# Reshaping a nanobody against a bacterial VOC domain protein

An isoleucine at the start of a strand, just past a helix and a short loop, is the landmark of this site on a bacterial VOC domain-containing protein. The binder is a 116-residue nanobody, and residues are numbered sequentially along each chain, without an antibody scheme. All structures here are computer models, and all effects on binding are predicted from them rather than measured.

Target sequence: MARFQPDGWHTVTPRIVVPDPEHLIEFMRSVFHAQGAFRPGLPAEIRIGDSVVMISGEDGLRDPMSAFLYVYVEDTDLTYRRALAAHAIPLEAPADMPYGDRRAMVKDRWGNTWQIATHQRDLPVDEIRSRLAGGG

Starting nanobody: QVQLQESGGGLVQAGGSLRLSCVASGRNSDFPRMVWFRQAPGKERKFVAAIYDDIIFYAESVKGRFTISRDNAKNTVHLQMNSLKPEDTAVYYCHSFSAEDEKEYWGKGTQVTVSS

That isoleucine, target I89, is initially surrounded by binder R33, V35, F47, A50 and F57. Its neighbour P90 meets binder V35, F37 and H95. On the target helix, L84 and A85 lie against F97 of CDR3, while binder R33 hydrogen bonds to the target backbone at L84 and A88.

## Step 1: F97L

Leucine replaces binder F97, the ring resting on target L84 and A85. Predicted affinity is much lower, and the starting design stays. The variant cannot be placed reliably on the target, so its contacts are unknown. A smaller, branched side chain may cover the helix less well than a flat ring.

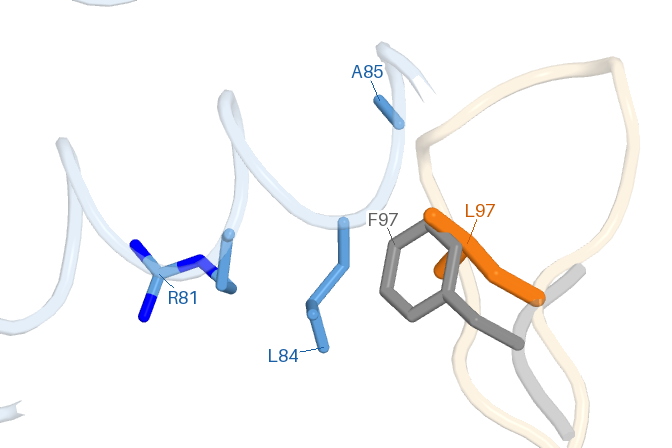
Binder F97L beside target R81, L84 and A85, with the old side chain gray, the new one orange and target residues blue. Dashes in these pictures mark polar contacts in a single prediction; some don't hold up in repeat predictions, and the text doesn't count them.

## Step 2: A99L

Binder A99 in CDR3, which only grazes target A85, becomes leucine. Predicted affinity is higher, making this the best design so far. L99 lies against target A85 and H87, and its extra length probably buries nonpolar surface that a methyl group cannot reach. Elsewhere, binder E104 gains a hydrogen bond to target Y80, while binder F47 and I55 lose touch with target I89 and R109, respectively.

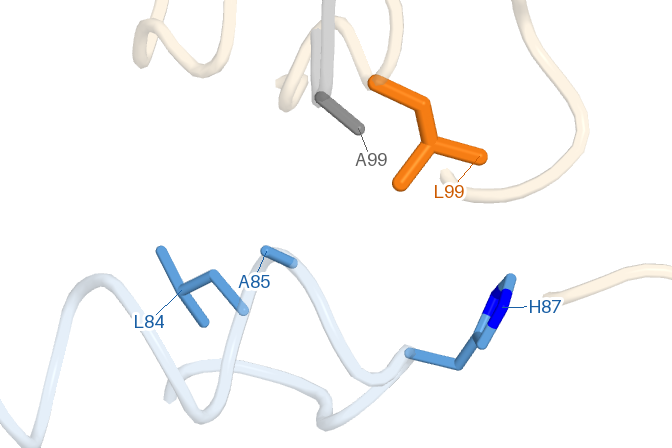
Binder A99L with target L84, A85 and H87.

## Step 3: F57Q+H95N+L99Y+E104S

These changes span the interface. Beforehand, binder F57 touches target I89, K107 and G111, binder H95 meets target P90, and binder L99 covers target A85 and H87. Binder E104 hydrogen bonds to target Y80 and touches L84.

The combination has far lower predicted affinity than the A99L design and is dropped. No dependable binding arrangement emerges. Trading rings for amides beside I89 and P90 could weaken hydrophobic contact, but no single change can be blamed.

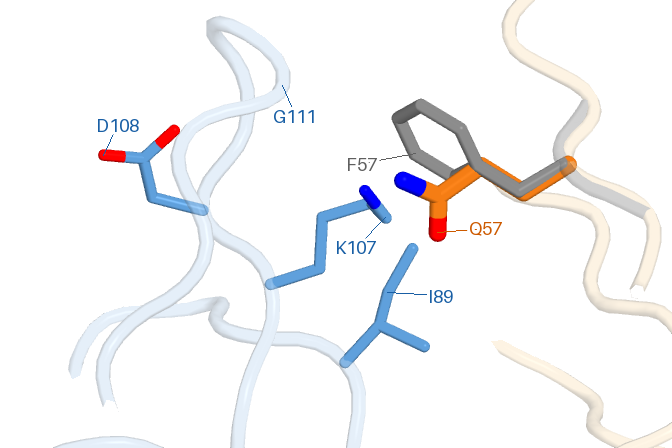
Binder F57Q, with the variant laid onto the earlier design's pose, near target I89, K107, D108 and G111.

## Step 4: F57H

Histidine takes the place of binder F57, the CDR2 ring touching target I89, K107 and G111. The result is much lower predicted affinity, so phenylalanine stays. H57 keeps only the I89 contact. Binder Y52 shifts from target R109 to I89, and binder R33 loses its contact with target I89 and its hydrogen bond to the A88 backbone. With these neighbours, the smaller, more polar ring seems to unsettle the surrounding contacts.

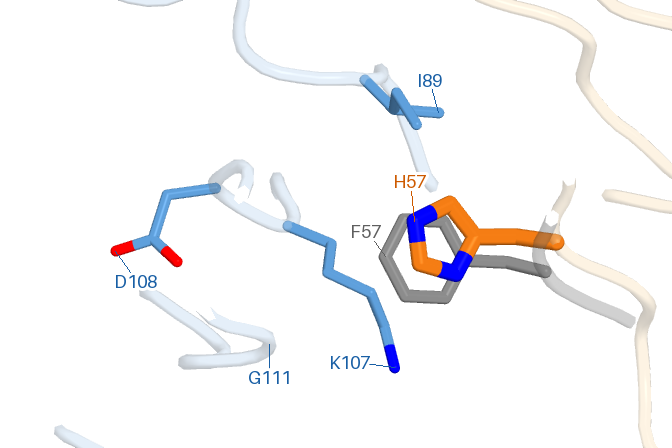
Binder F57H among target I89, K107, D108 and G111.

## Step 5: R33H+F97N+L99M+E104W

Binder R33 in CDR1 bonds to the target backbone at L84 and A88 and touches H87 and I89. It changes together with binder F97, L99 and E104, which between them cover target Y80, L84, A85 and H87.

Predicted affinity falls far below that of the best design so far, and the set is discarded. The modelled complex is too uncertain to read. Histidine lacks arginine's reach and asparagine lacks phenylalanine's nonpolar face, though neither effect is isolated here.

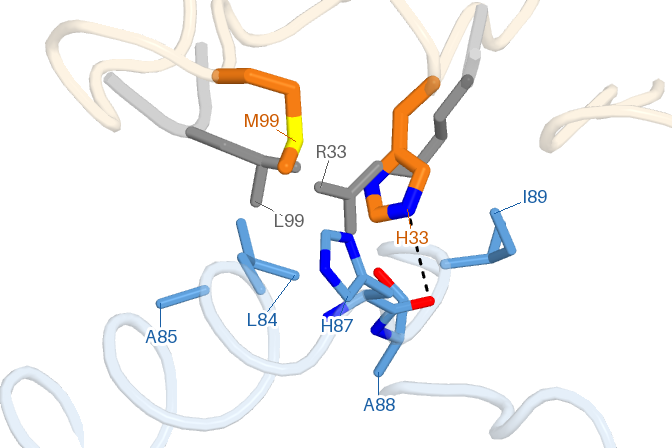
Binder R33H and L99M with target L84, A85, H87, A88 and I89.

## Step 6: Y52R

Binder Y52 in CDR2 hydrogen bonds to target H87 and leans on both H87 and R109. With arginine in its place, predicted affinity is much lower, and the change is not kept. There is no trustworthy placement to inspect. Losing tyrosine's fit is one possible cause, and bringing a positive charge near target R109 could add to it.

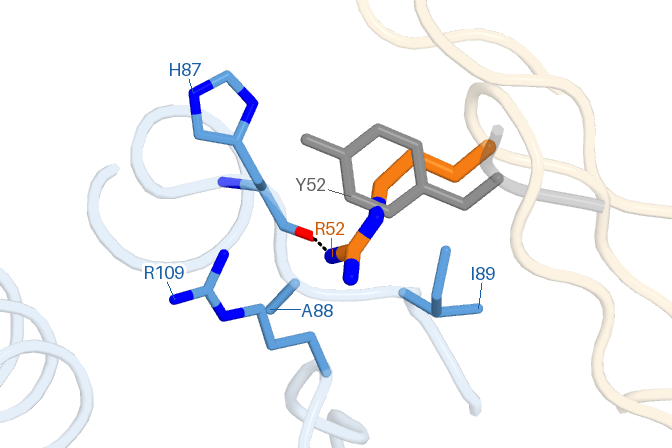
Binder Y52R near target H87, A88, I89 and R109.

## Step 7: D53F

Phenylalanine replaces binder D53, a CDR2 residue in marginal contact with target R109. This gives far lower predicted affinity, so aspartate remains. The variant finds no convincing position on the target. So slight a contact hardly explains the loss, although aspartate may attract R109 at a distance or help shape its own loop.

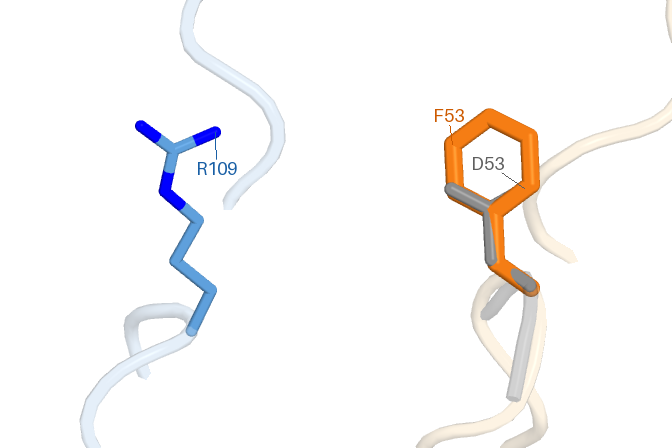
Binder D53F beside target R109.

## Step 8: Y52W

Binder Y52, the partner of target H87 and R109, now becomes tryptophan. Predicted affinity is much lower, and tyrosine is retained. The new contacts cannot be assigned with confidence. Aromatic character alone appears insufficient: tryptophan is bulkier and has no hydroxyl, so it may be unable to reproduce tyrosine's hydrogen bonding geometry.

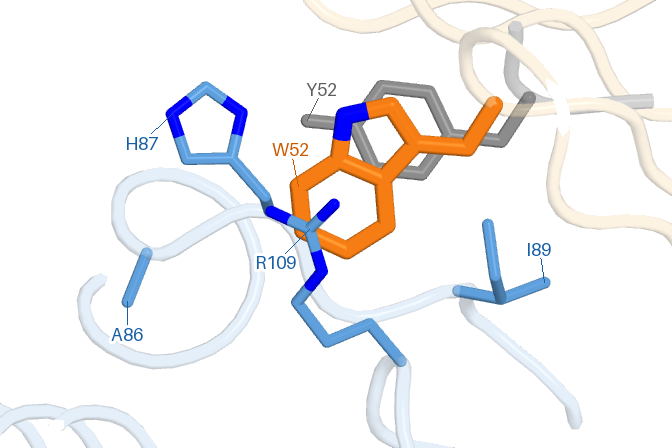
Binder Y52W with target A86, H87, I89 and R109.

## Step 9: D53L

Leucine replaces binder D53 at the fringe of target R109, removing the charge with less added bulk than phenylalanine. The variant is set aside with far lower predicted affinity. Its binding geometry is unresolved. Since both hydrophobic replacements fare alike, the charge or polarity of aspartate probably matters more than its direct contact suggests.

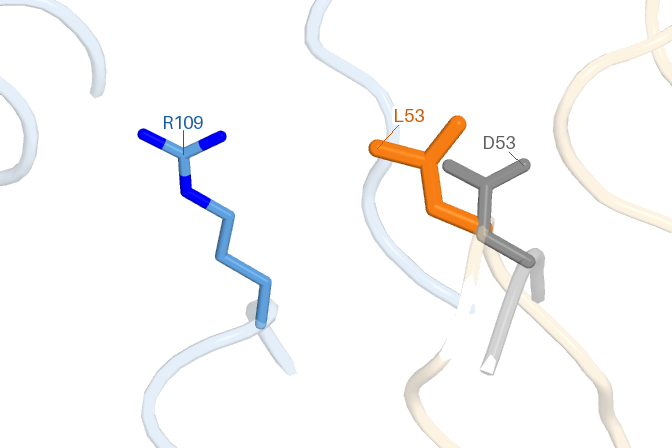
Binder D53L next to target R109.

## Step 10: A50T

Binder A50 in CDR2, whose methyl group meets target I89, becomes threonine. Predicted affinity drops steeply, and alanine stays. No reliable complex is available to show why. The space around I89 may be too tight for a branched side chain, or too nonpolar for a hydroxyl.

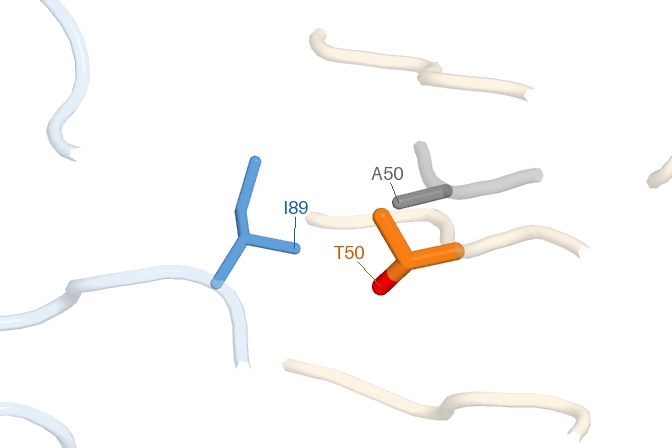
Binder A50T against target I89.

## Step 11: Y52V

Valine replaces binder Y52, removing the side chain that bonds to target H87 and touches R109. Predicted affinity is far lower, leaving the A99L design as the best so far. V52 touches target I89 instead, and binder F47 regains its own contact there. Extra contact with the isoleucine apparently cannot replace tyrosine's reach and hydrogen bond, a reading that also fits the arginine and tryptophan variants.

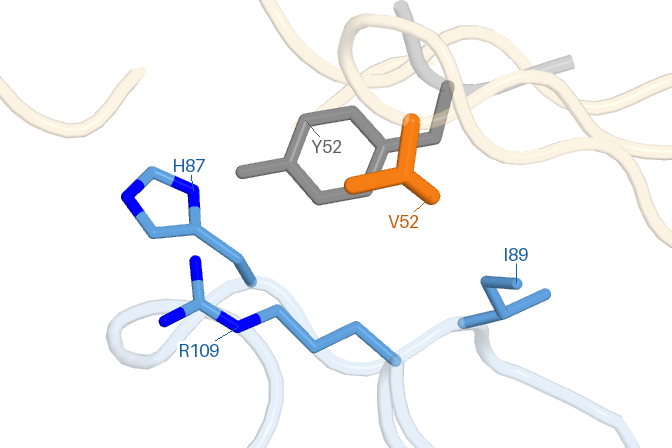
Binder Y52V with target H87, I89 and R109.

## Step 12: K103E

Binder K103 in CDR3 has no persistent contact with the target, and glutamate reverses its charge. Predicted affinity is higher, so K103E joins A99L in the best design so far. E103 only brushes target R81, too little for direct contact to explain the gain. The likely reason is electrostatic, since a negative side chain suits the vicinity of target R81 and R82 better than a positive one.

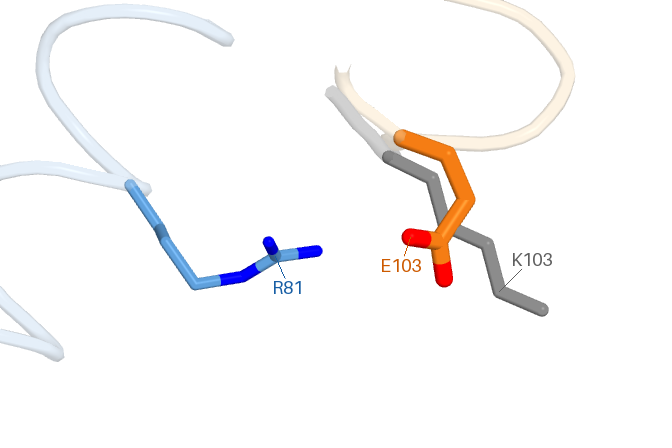
Binder K103E near target R81.

## Step 13: R33L+F57H+E102Y+E104T

Going into this step, binder R33 bonds to the target backbone at L84 and A88 and touches H87, while binder F57 meets target I89, K107 and G111. In CDR3, E102 hydrogen bonds through its backbone to target R81, and binder E104 rests on target L84.

Together the changes give higher predicted affinity, and all are carried forward. Binder L33 bridges target L84 and P90, a nonpolar link between helix and strand. Binder Y102 keeps the backbone bond and lays its ring along target R81, R82 and A85. Binder T104 sits against target Y80 and R81, and binder H57 touches only target I89.

The neighbours adjust too. Binder Y52 moves its hydrogen bond from target H87 to the L84 backbone, perhaps taking over part of the role of R33. Binder H95 gains a hydrogen bond to target Y80, binder F47 returns to target I89, and binder L99 leaves target H87. Broader coverage of the helix plausibly drives the gain, but no change can be credited alone. F57H, costly by itself in step 4, may be either accommodated or simply outweighed.

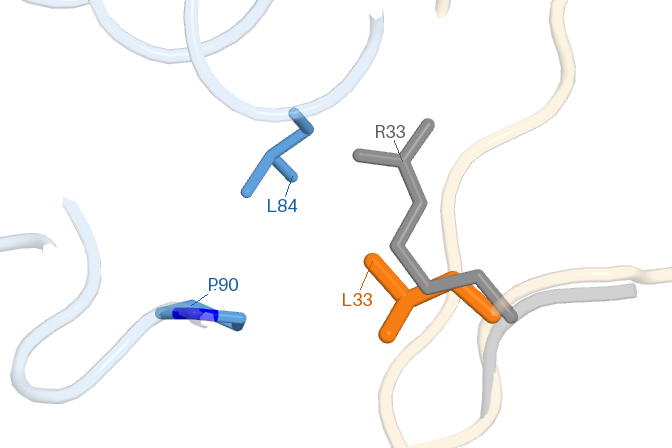
Binder R33L, with the old binder laid onto the new pose, beside target L84 and P90.

## Step 14: F97W

Binder F97, now touching target R81 as well as L84 and A85, is enlarged to tryptophan. Predicted affinity is much lower than for the step 13 design, which stands. W97 still meets L84 and A85 but loses R81. Taken with F97L, this suggests a space closely matched to phenylalanine, where neither a smaller side chain nor a larger one sits well.

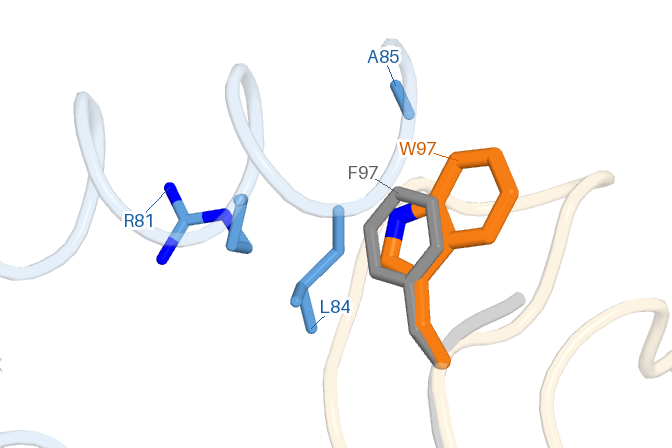
Binder F97W with target R81, L84 and A85.

## Step 15: L99R

Arginine replaces binder L99, which by now only skims target A85. Predicted affinity is essentially unchanged, and leucine stays. R99 hydrogen bonds to target H87 and the A85 backbone, and binder Y52 gains contact with target L84. The new bonds may do little more than repay the cost of taking a flexible, charged side chain out of water.

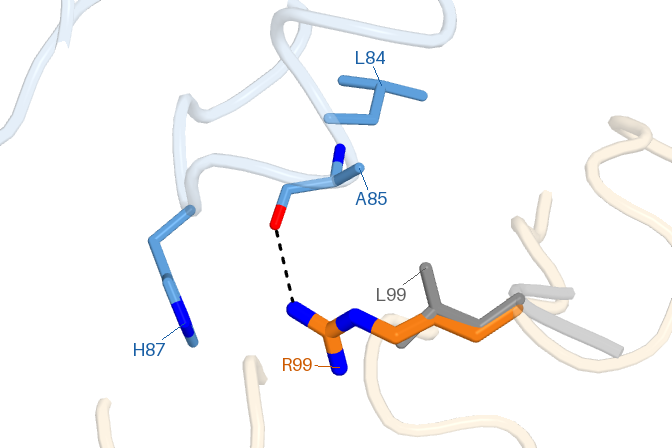
Binder L99R beside target L84, A85 and H87.

## Step 16: V35T+F97L+E103D+T104Q

Before these changes, binder V35 touches target P90, and binder F97 covers target R81, L84 and A85. Binder E103 lies at the edge of target R81, and binder T104 meets target Y80 and R81.

Far lower predicted affinity rules the combination out. Its placement on the target is uncertain. F97L is a reasonable suspect given step 1, but the other changes could also contribute.

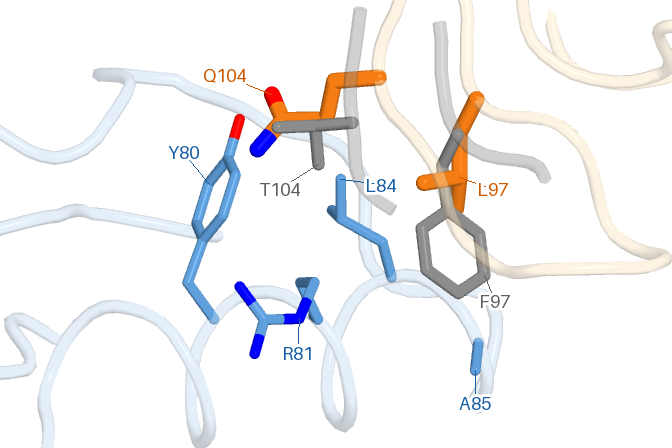
Binder F97L and T104Q with target Y80, R81, L84 and A85.

## Step 17: T104R

Binder T104, set against target Y80 and R81, becomes arginine. Predicted affinity is much lower, so threonine is kept. The variant yields no credible bound arrangement. A long, positive side chain here could crowd Y80 and repel R81.

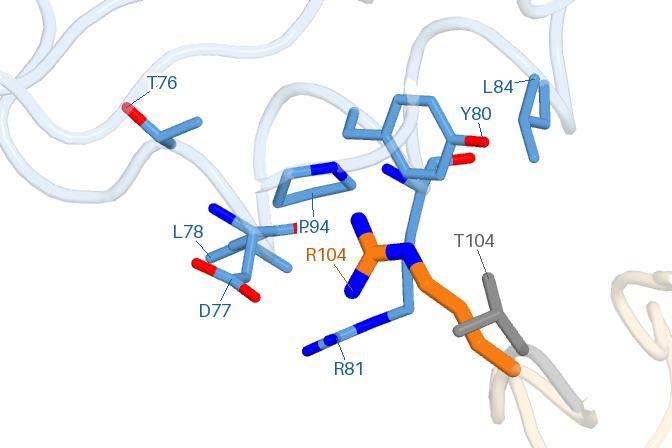
Binder T104R, with the variant laid onto the earlier design's pose, among target residues including D77, Y80, R81 and L84.

## The design with R33L+F57H+A99L+E102Y+K103E+E104T

The best design overall comes from step 13. Its predicted affinity is far higher than that of the starting nanobody, and its interface is modelled with confidence.

Final nanobody: QVQLQESGGGLVQAGGSLRLSCVASGRNSDFPLMVWFRQAPGKERKFVAAIYDDIIHYAESVKGRFTISRDNAKNTVHLQMNSLKPEDTAVYYCHSFSLEDYETYWGKGTQVTVSS

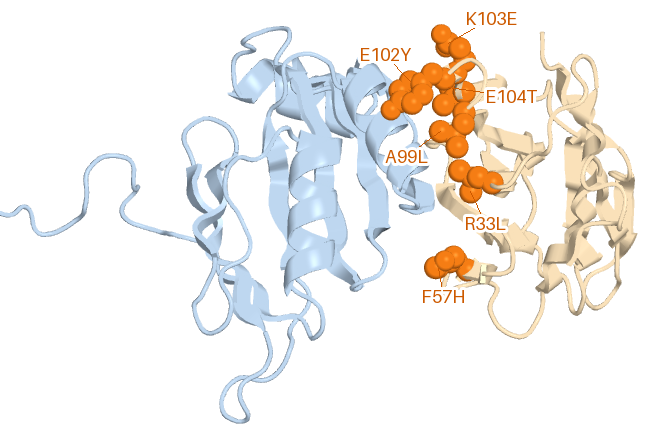
The whole final complex, with the target pale blue, the binder pale orange and side chains that differ from the start as orange spheres.

## What this target wants from a binder

On the target strand, the predictions favor a close, largely nonpolar fit. Binder F47, A50, Y52 and H57 surround target I89, while binder L33, V35 and F37 enclose target P90. The framework takes a real share, with F37 and F47 on target L91 and binder W106 on target A93. Binder position 50 does better as alanine than as threonine. Position 52 favors tyrosine, which combines ring contact with a hydrogen bond near the end of the helix.

On the helix, the predictions favor phenylalanine at binder 97, over target R81, L84 and A85, and glutamate over lysine at binder 103. Binder H95 supplies a hydrogen bond to target Y80. Binder Y102 and T104 extend the coverage, but they are supported only as a set with L33 and H57. Position 99 allows some latitude: leucine improves on alanine, and arginine matches leucine in the final setting.

The predictions argue against resizing binder F97, replacing Y52, making D53 hydrophobic, or introducing H57 without its accompanying changes. They also disfavor positive side chains at binder 103 and 104, close to target R81.